# A helical minibinder against a Hungatella helix-turn-helix protein

The starting design is a 69-residue minibinder that lays two helices against its target, a DNA-binding helix-turn-helix protein from Hungatella. All structures here are predicted, and binding outcomes come from scoring their interfaces, not from measurement.

Target sequence: MVYDRAGVAKRIRQRRKELGMSSAEVAGKIGRAVHYYGDIERGTCGMSIETLLDLAHYLDLSVDYILFGQAGEERIDNPDLAYRILKKYDEKTQKEAIEMMKFYLCLRESGKK

Starting design: HLSLEEQRSILREILIGKRARSDELMDIEIAAYARGEQPSAETKAAMAIVDGQILATVAMIEEIERKLQ

Computed backbone of the complex, before any changes:
Amino acid sequence: MVYDRAGVAKRIRQRRKELGMSSAEVAGKIGRAVHYYGDIERGTCGMSIETLLDLAHYLDLSVDYILFGQAGEERIDNPDLAYRILKKYDEKTQKEAIEMMKFYLCLRESGKK
Amino acid sequence: HLSLEEQRSILREILIGKRARSDELMDIEIAAYARGEQPSAETKAAMAIVDGQILATVAMIEEIERKLQ
């Protein structure tokens, strides 16, 4: 997986604009130089882990979303994908969904012969 | 003579305009980089000026808010 500097910058910039703040104001909130933070949003430099964590906190974004966007959360080979989908529903619905999945997989297994 | 609340209201309106100008200048810078170019010296200078004005305006609003509390 490759660090997508342009995508990271775009997601940070979009979230900042949604919050109604200028780039200079966000830089002030996280205690960073205005030009440095601006370069992160322009996609012309990377950021330290500390800056990433501060931005995730103040912009109310997950680190995973900042780094990878929706693709990082929706990949089929993500081991947490099923959990992330299921946890949006109540326990009864989760159990029903699991039972339907088991039924389908059982049916598929029988048909392969 | 303007009340503190009126001064704050005027500064907030100014801040809205400066935020919009800062975003416009950054869009220009991003577009230049996408073409493989540097932003003009004029664009870079304008960006530095408006960002400084934003921070000054925020500081003035924060001082007014302290006086109102």
């Amino acid at each position: 997986m490759v660090y997508d500097r342009a995508g990271v910058a775009k997601r940070i910039r979009q979230r900042r604009k949604e919050l109604g703040m200028s780039s200079a104001e966000v830089a002030g909130k996280i205690g960073r130089a205005v030009h440095y933070y601006g370069d992160i949003e322009r996609g012309t430099c990377g950021m330290s882990i500390e800056t990433l964590l501060d931005l995730a906190h103040y912009l109310d974004l997950s680190v995973d979303y900042i780094l990878f966007g929706q693709a990082g959360e929706e990949r089929i080979d993500n081991p947490d994908l099923a959990y992330r989908i299921l946890k949006k529903y109540d326990e009864k619905t989760q159990k029903e969904a699991i039972e339907m999945m088991k039924f389908y997989l059982c049916l598929r297994e029988s048909g392969k012969k | 003579h303007l009340s503190l609340e009126e001064q704050r209201s005027i500064l907030r309106e100014i801040l809205i305009g400066k935020r919009a100008r800062s975003d416009e200048l950054m869009d220009i810078e991003i577009a230049a980089y996408a073409r493989g170019e540097q932003p003009s010296a004029e664009t870079k200078a304008a960006m530095a000026i408006v960002d400084g004005q934003i921070l000054a305006t925020v500081a003035m609003i924060e001082e007014i808010e302290r006086k109102l509390q």

Binder helix 1 supplies the charge pairs. Its R19 forms a salt bridge with target E25, while its D23, D27 and E29 meet an arginine patch made of target R13, R16 and R42. Binder M26 and I30 rest against that patch, and binder Y33 reaches target T44 in a loop. On helix 2, binder D51, I54, L55 and V58 cover target S22, A24, E25 and V34.

Every replacement is in the binder. Each mutant is made from the best design so far and compared with it.

## The end of helix 2 and the binding face

What does R66K do? Predicted affinity stays about the same, so the replacement is not kept. Position 66 lies near the end of helix 2, where neither arginine nor lysine makes lasting contact with the target.

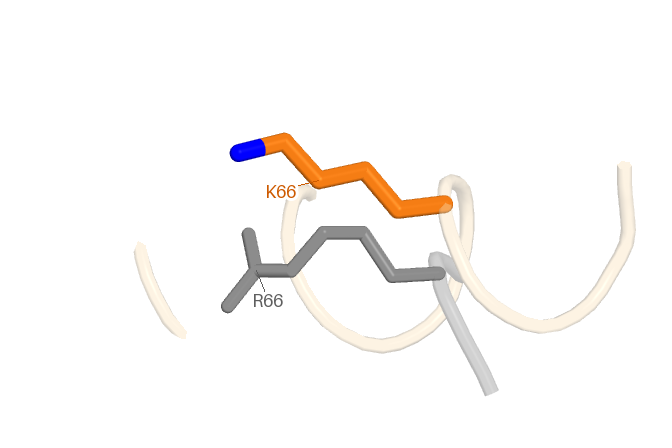
R66K, with no target residue near enough to draw; close-ups show the old side chain in gray, the new one in orange and target residues in blue. Only one of the repeated predictions is pictured each time, with dashes for its possible hydrogen bonds; only those that persist from model to model count as bonds in the text.

How does D23N+M26E+R66K fare? Predicted affinity falls, and the mutant cannot be placed reliably on the target. Binder D23 forms salt bridges with target R13 and R16, which neutral asparagine cannot do. Binder M26 lies against target R13, E41 and R42, so a glutamate there might be repelled by E41. Either change could be responsible.

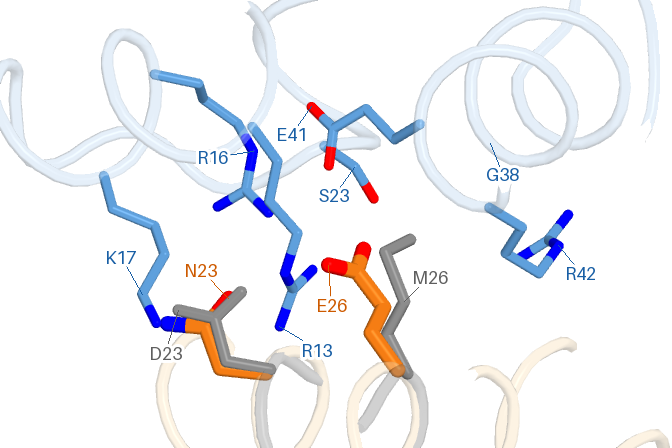
M26E and D23N, overlaid on the earlier pose, with target R13, R16, E41 and R42.

What follows from R19K+D27N+D51F? This mutant is inferior by the score, and its binding mode is uncertain. Binder R19 pairs with target E25 and hydrogen-bonds to the backbone of target G20, an arrangement lysine may not reproduce. D27N removes the charge facing target R13, and D51F puts a bulky ring beside target A24 and V34.

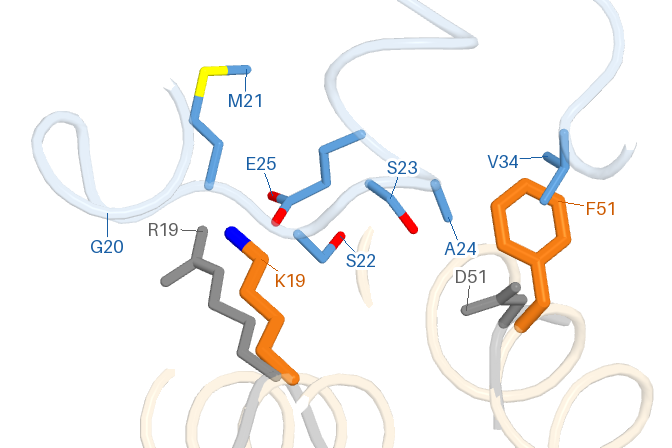
D51F and R19K, overlaid on the earlier pose, with target G20, A24, E25 and V34.

What about S22H+Y33T+D51Y? The combination is expected to hurt, and no dependable complex emerges. Binder S22 only grazes target S23, while binder Y33 leans on target T44 and binder D51 on target A24 and V34. Rings at 22 and 51 may crowd the interface, and threonine may be too short at 33.

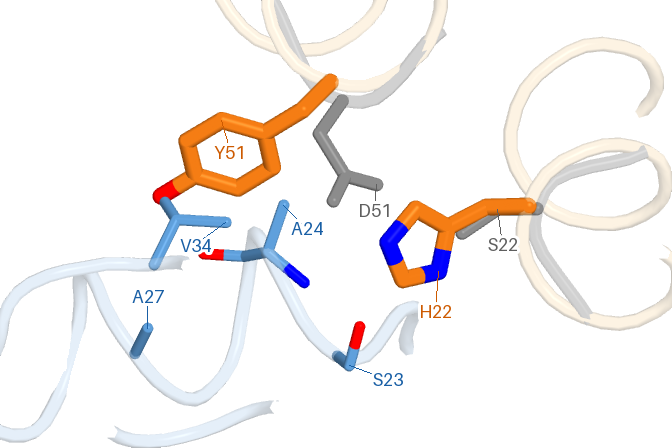
D51Y and S22H, overlaid on the earlier pose, with target S23, A24, A27 and V34.

## Helix 1 beside target R42 and T44

What does Y33H do alone? It is expected to reduce affinity, and the binder's placement becomes unclear. Histidine is smaller and more polar than tyrosine, so it plausibly covers target T44 less well.

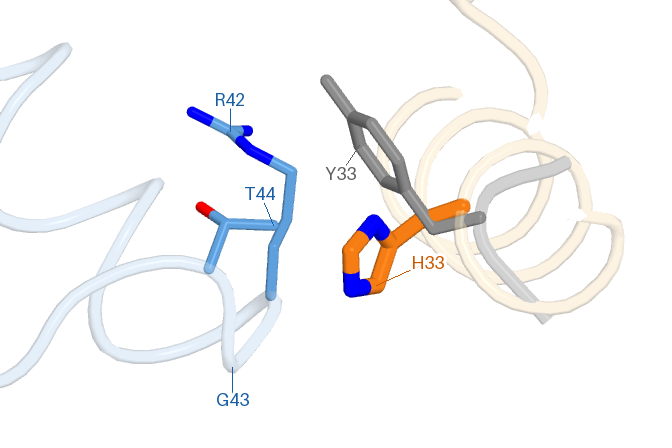
Y33H with target R42, G43 and T44.

How does M26W compare? Predicted affinity falls, again without a trustworthy bound structure. Methionine is slender and flexible, which suits a position among target R13, E41 and R42. The large, rigid ring of tryptophan probably fits less easily. The starting design remains the best design so far.

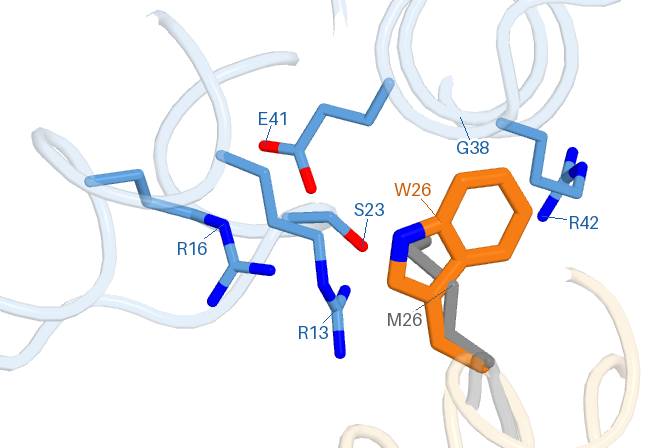
M26W, overlaid on the earlier pose, with target R13, G38, E41 and R42.

## Outside the contact surface

What happens with Q53E? Predicted affinity rises sharply, and this mutant becomes the best design so far. Neither glutamine nor glutamate at this helix 2 position touches the target consistently, so contacts do not explain the gain. Long-range attraction to the target's basic residues is one possibility.

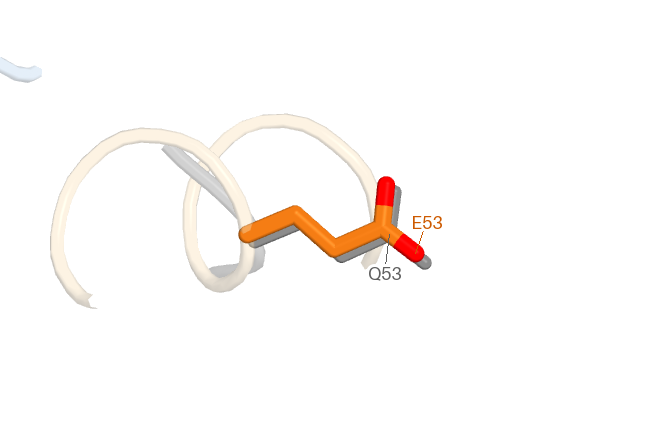
Q53E, with no target residue near enough to draw.

What is the effect of R21K+Q38E+A56M? The set is expected to enhance affinity, and all three replacements are carried forward. They lie in helix 1, the loop and helix 2, respectively, and none has a stable target contact before or after. Q38E adds negative charge, as Q53E does, but its share of the gain is unknown.

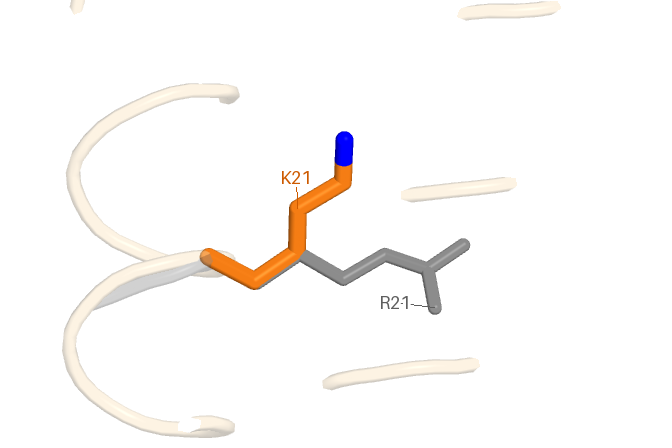
R21K, with no target residue near enough to draw.

## Contact positions and their surroundings

How does E29D+I30V+I54V perform? It is inferior by the score and is set aside. Each side chain gets shorter. Binder D29 keeps the salt bridge to target R42, and binder V54 still meets target S22 and E25, but binder V30 loses target R42 and retains only R13.

Neighbouring contacts shift too. Binder D23 loses its backbone hydrogen bond to target R13, binder M26 trades target R13 for G38, and binder D27 switches from target R13 to K17. The shorter side chains may seat helix 1 less snugly on the arginines.

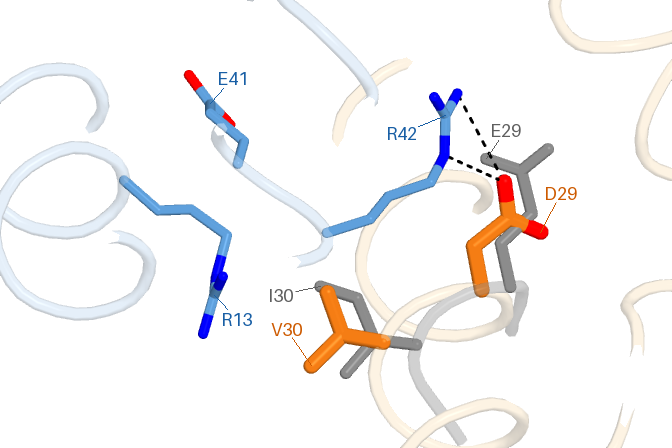
I30V and E29D with target R13, E41 and R42.

What comes of R19Q+D23N+I30Y? Predicted affinity falls steeply, and the model settles on no clear complex. R19Q and D23N remove the charges that pair with target E25 and R16, respectively. I30Y puts a broad ring where isoleucine fits against target R13 and R42. Lost charge pairing and crowding may both contribute.

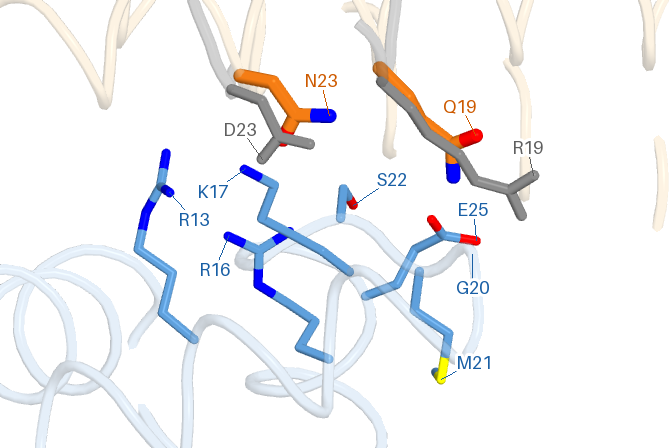
R19Q and D23N, overlaid on the earlier pose, with target R13, R16, G20 and E25.

What does A41E do? Predicted affinity is essentially unchanged, and alanine stays. Neither residue engages the target from this spot early in helix 2. Extra negative charge evidently does not improve the prediction everywhere.

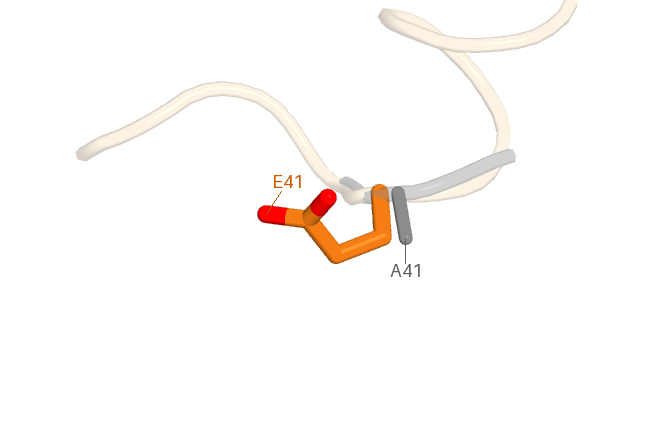
A41E, with no target residue near enough to draw.

How does R66K fare in the present background? It is again about level by the score and is not kept. Both side chains are positive, and neither has a regular partner on the target.

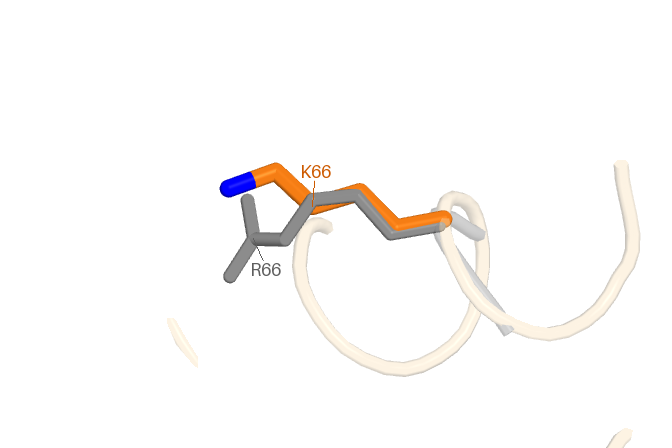
R66K, with no target residue near enough to draw.

What about D27N+I54R+V58T? These replacements are expected to reduce affinity greatly, and the bound arrangement is left in doubt. D27N removes the charge behind a salt bridge to target R13. Binder I54 sits against target S22 and E25, and binder V58 also against E25. Arginine might seem a natural partner for that glutamate, but the patch may prefer compact nonpolar cover, an idea this combination cannot confirm.

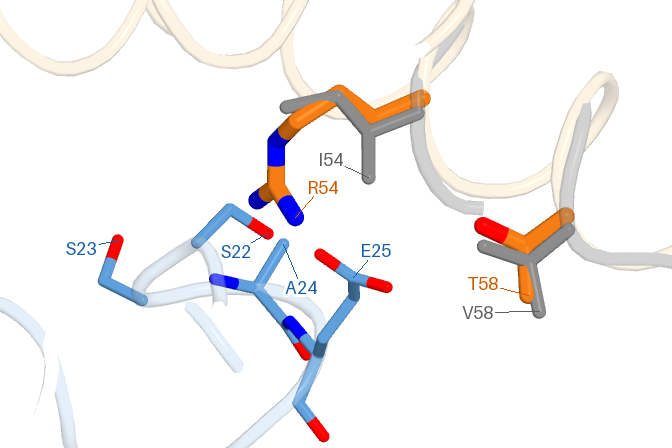
I54R and V58T, overlaid on the earlier pose, with target S22, S23, A24 and E25.

What happens with M47A? Predicted affinity holds roughly steady, and methionine is retained. On helix 2, binder M47 just brushes target S23, while alanine makes no consistent contact. That light touch seems to contribute little.

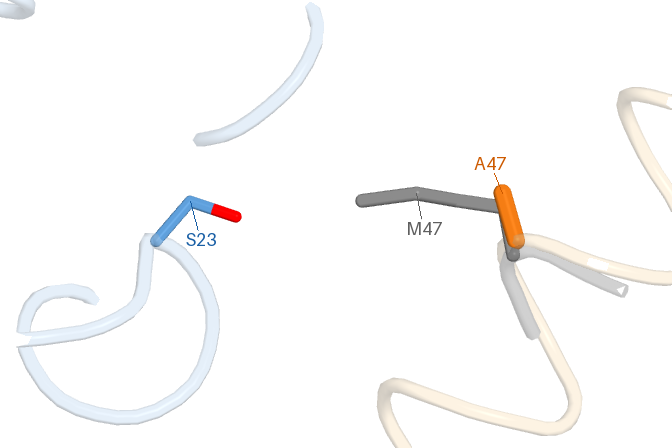
M47A with target S23.

## Along helix 1 and across to helix 2

How does K18L+D23N+R66K compare? It is superior by the score and becomes the best design so far. Binder D23 has a backbone hydrogen bond to target R13 and a salt bridge to target R16, whereas N23 hydrogen-bonds to R16 and rests against target K17. Binder D27 gains a salt bridge to target K17, and binder I54 gains contact with target A24.

Binder positions 18 and 66 make no sustained contact either way. R66K alone makes little difference, which points to K18L, D23N or the combination. D23N also appears in two inferior mutants, so their other replacements may account for those losses.

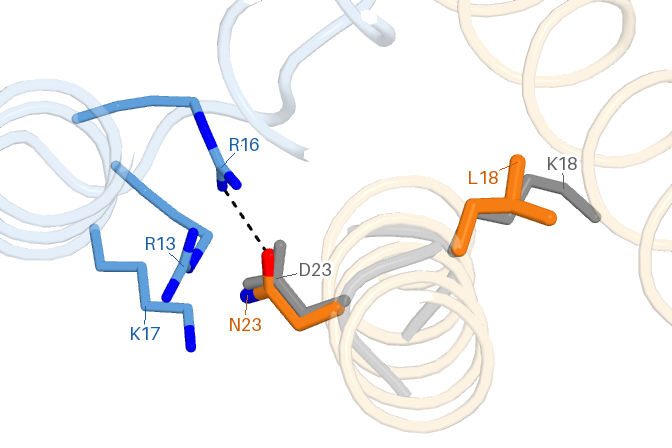
D23N and K18L with target R13, R16 and K17.

What follows from N23Q+M26Y+I30K? Predicted affinity falls a long way, with no reliable placement. A longer amide at 23 may miss the hydrogen bond to target R16. Tyrosine at 26, like tryptophan, may be too bulky beside target E41 and R42. Lysine at 30 brings positive charge to a position lying against target R13 and R42.

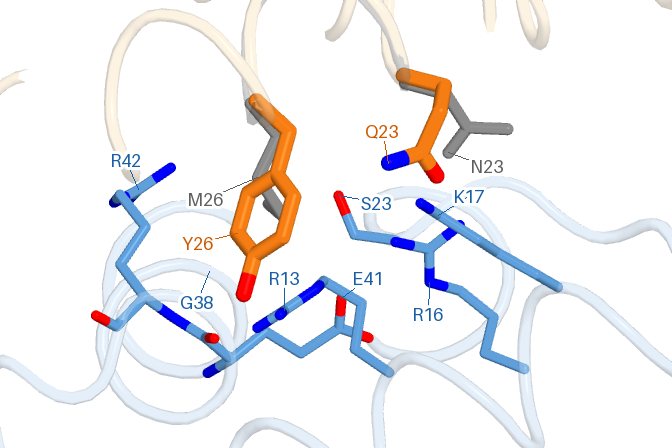
M26Y and N23Q, overlaid on the earlier pose, with target R16, K17, E41 and R42.

What is the effect of R19Q+I30V+V58E? The set is expected to hurt badly, and how it would dock is unclear. Target E25 is denied its positive partner at binder position 19 and may be repelled by the new glutamate at 58. Valine at 30 may also fall short of target R42, as it does in the earlier I30V mutant.

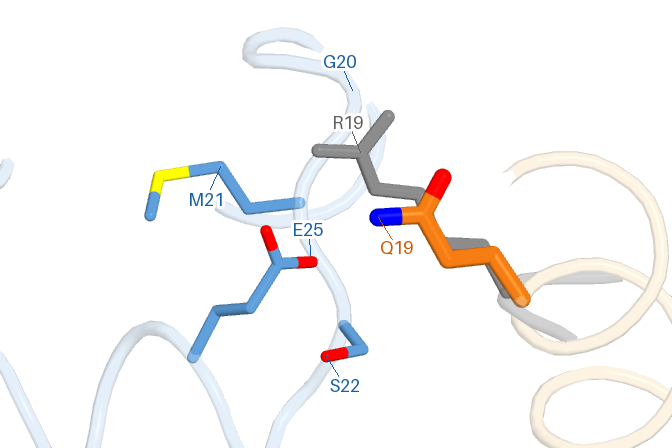
R19Q, overlaid on the earlier pose, with target G20, M21, S22 and E25.

How does N23R+E29Q+I30L perform? It is far inferior by the score and yields no convincing complex. Arginine at 23 would face the like charges of target R16 and K17, and glutamine at 29 cannot keep the salt bridge to target R42. Leucine at 30 stays nonpolar but presents a different shape to target R13 and R42. Poorer charge matching is a plausible cause.

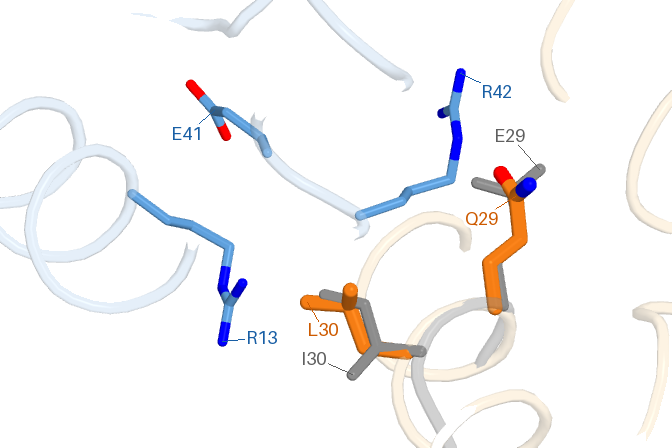
I30L and E29Q, overlaid on the earlier pose, with target R13, E41 and R42.

What comes of R19A+S22I+Y33F? It is expected to reduce affinity severely, and its position on the target is unresolved. Alanine cannot replace arginine's side-chain interactions near target G20 and E25. Isoleucine adds bulk where binder S22 skims target S22 and S23, and phenylalanine removes the hydroxyl from the ring beside target T44. The separate effects are unknown.

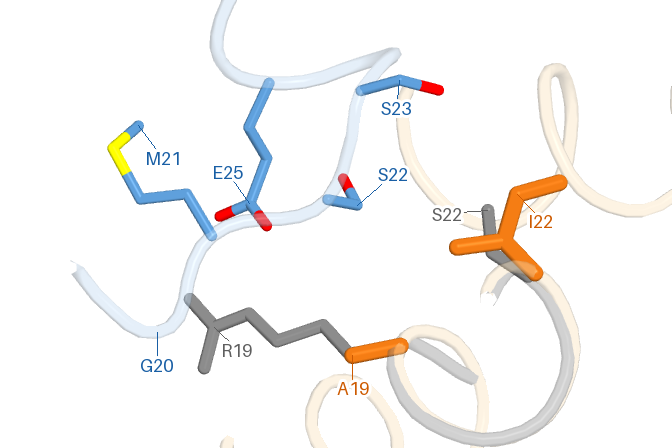
R19A and S22I, overlaid on the earlier pose, with target G20, S22, S23 and E25.

## The whole interface

The best design overall carries K18L+R21K+D23N+Q38E+Q53E+A56M+R66K. Its predicted affinity is far above that of the start, and its interface is modelled with confidence. Of these replacements, only D23N directly contacts the target, so contacts leave much of the gain unexplained.

Final design: HLSLEEQRSILREILIGLRAKSNELMDIEIAAYARGEEPSAETKAAMAIVDGEILMTVAMIEEIEKKLQ

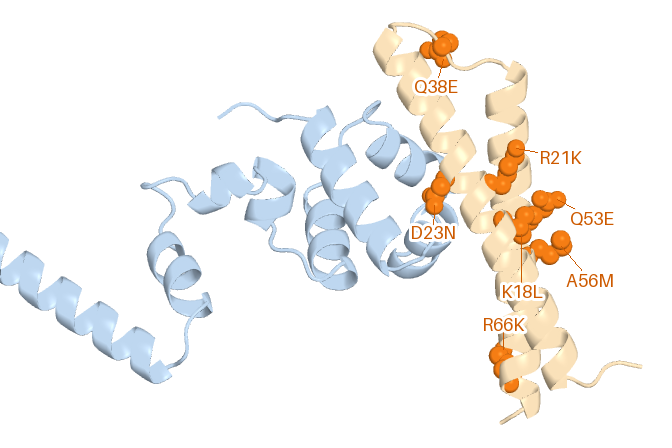
The final complex, with the target in pale blue, the binder in pale orange and side chains that differ from the start as orange spheres.

On binder helix 1, the predictions favor arginine at 19 for target G20 and E25, and asparagine or aspartate at 23 for target R16. They favor acids at 27 and 29, facing target K17 and R42 in the final design. Flexible methionine at 26 and isoleucine at 30 pack around target R42, and tyrosine at 33 covers target T44. On helix 2, the favored design keeps D51 and the nonpolar I54, L55 and V58 over target S22, A24, E25 and V34. Outside the contact surface, glutamate at binder position 53 has the clearest predicted benefit.

Single replacements argue against tryptophan at 26 and histidine at 33. Less certainly, because the evidence comes from combinations, the predictions disfavor losing binder R19, neutralizing 27 or 29, and placing positive charge at 23 or 30. The same holds for rings at 30 or 51, polar side chains at 54 or 58, and shortening several contact residues at once.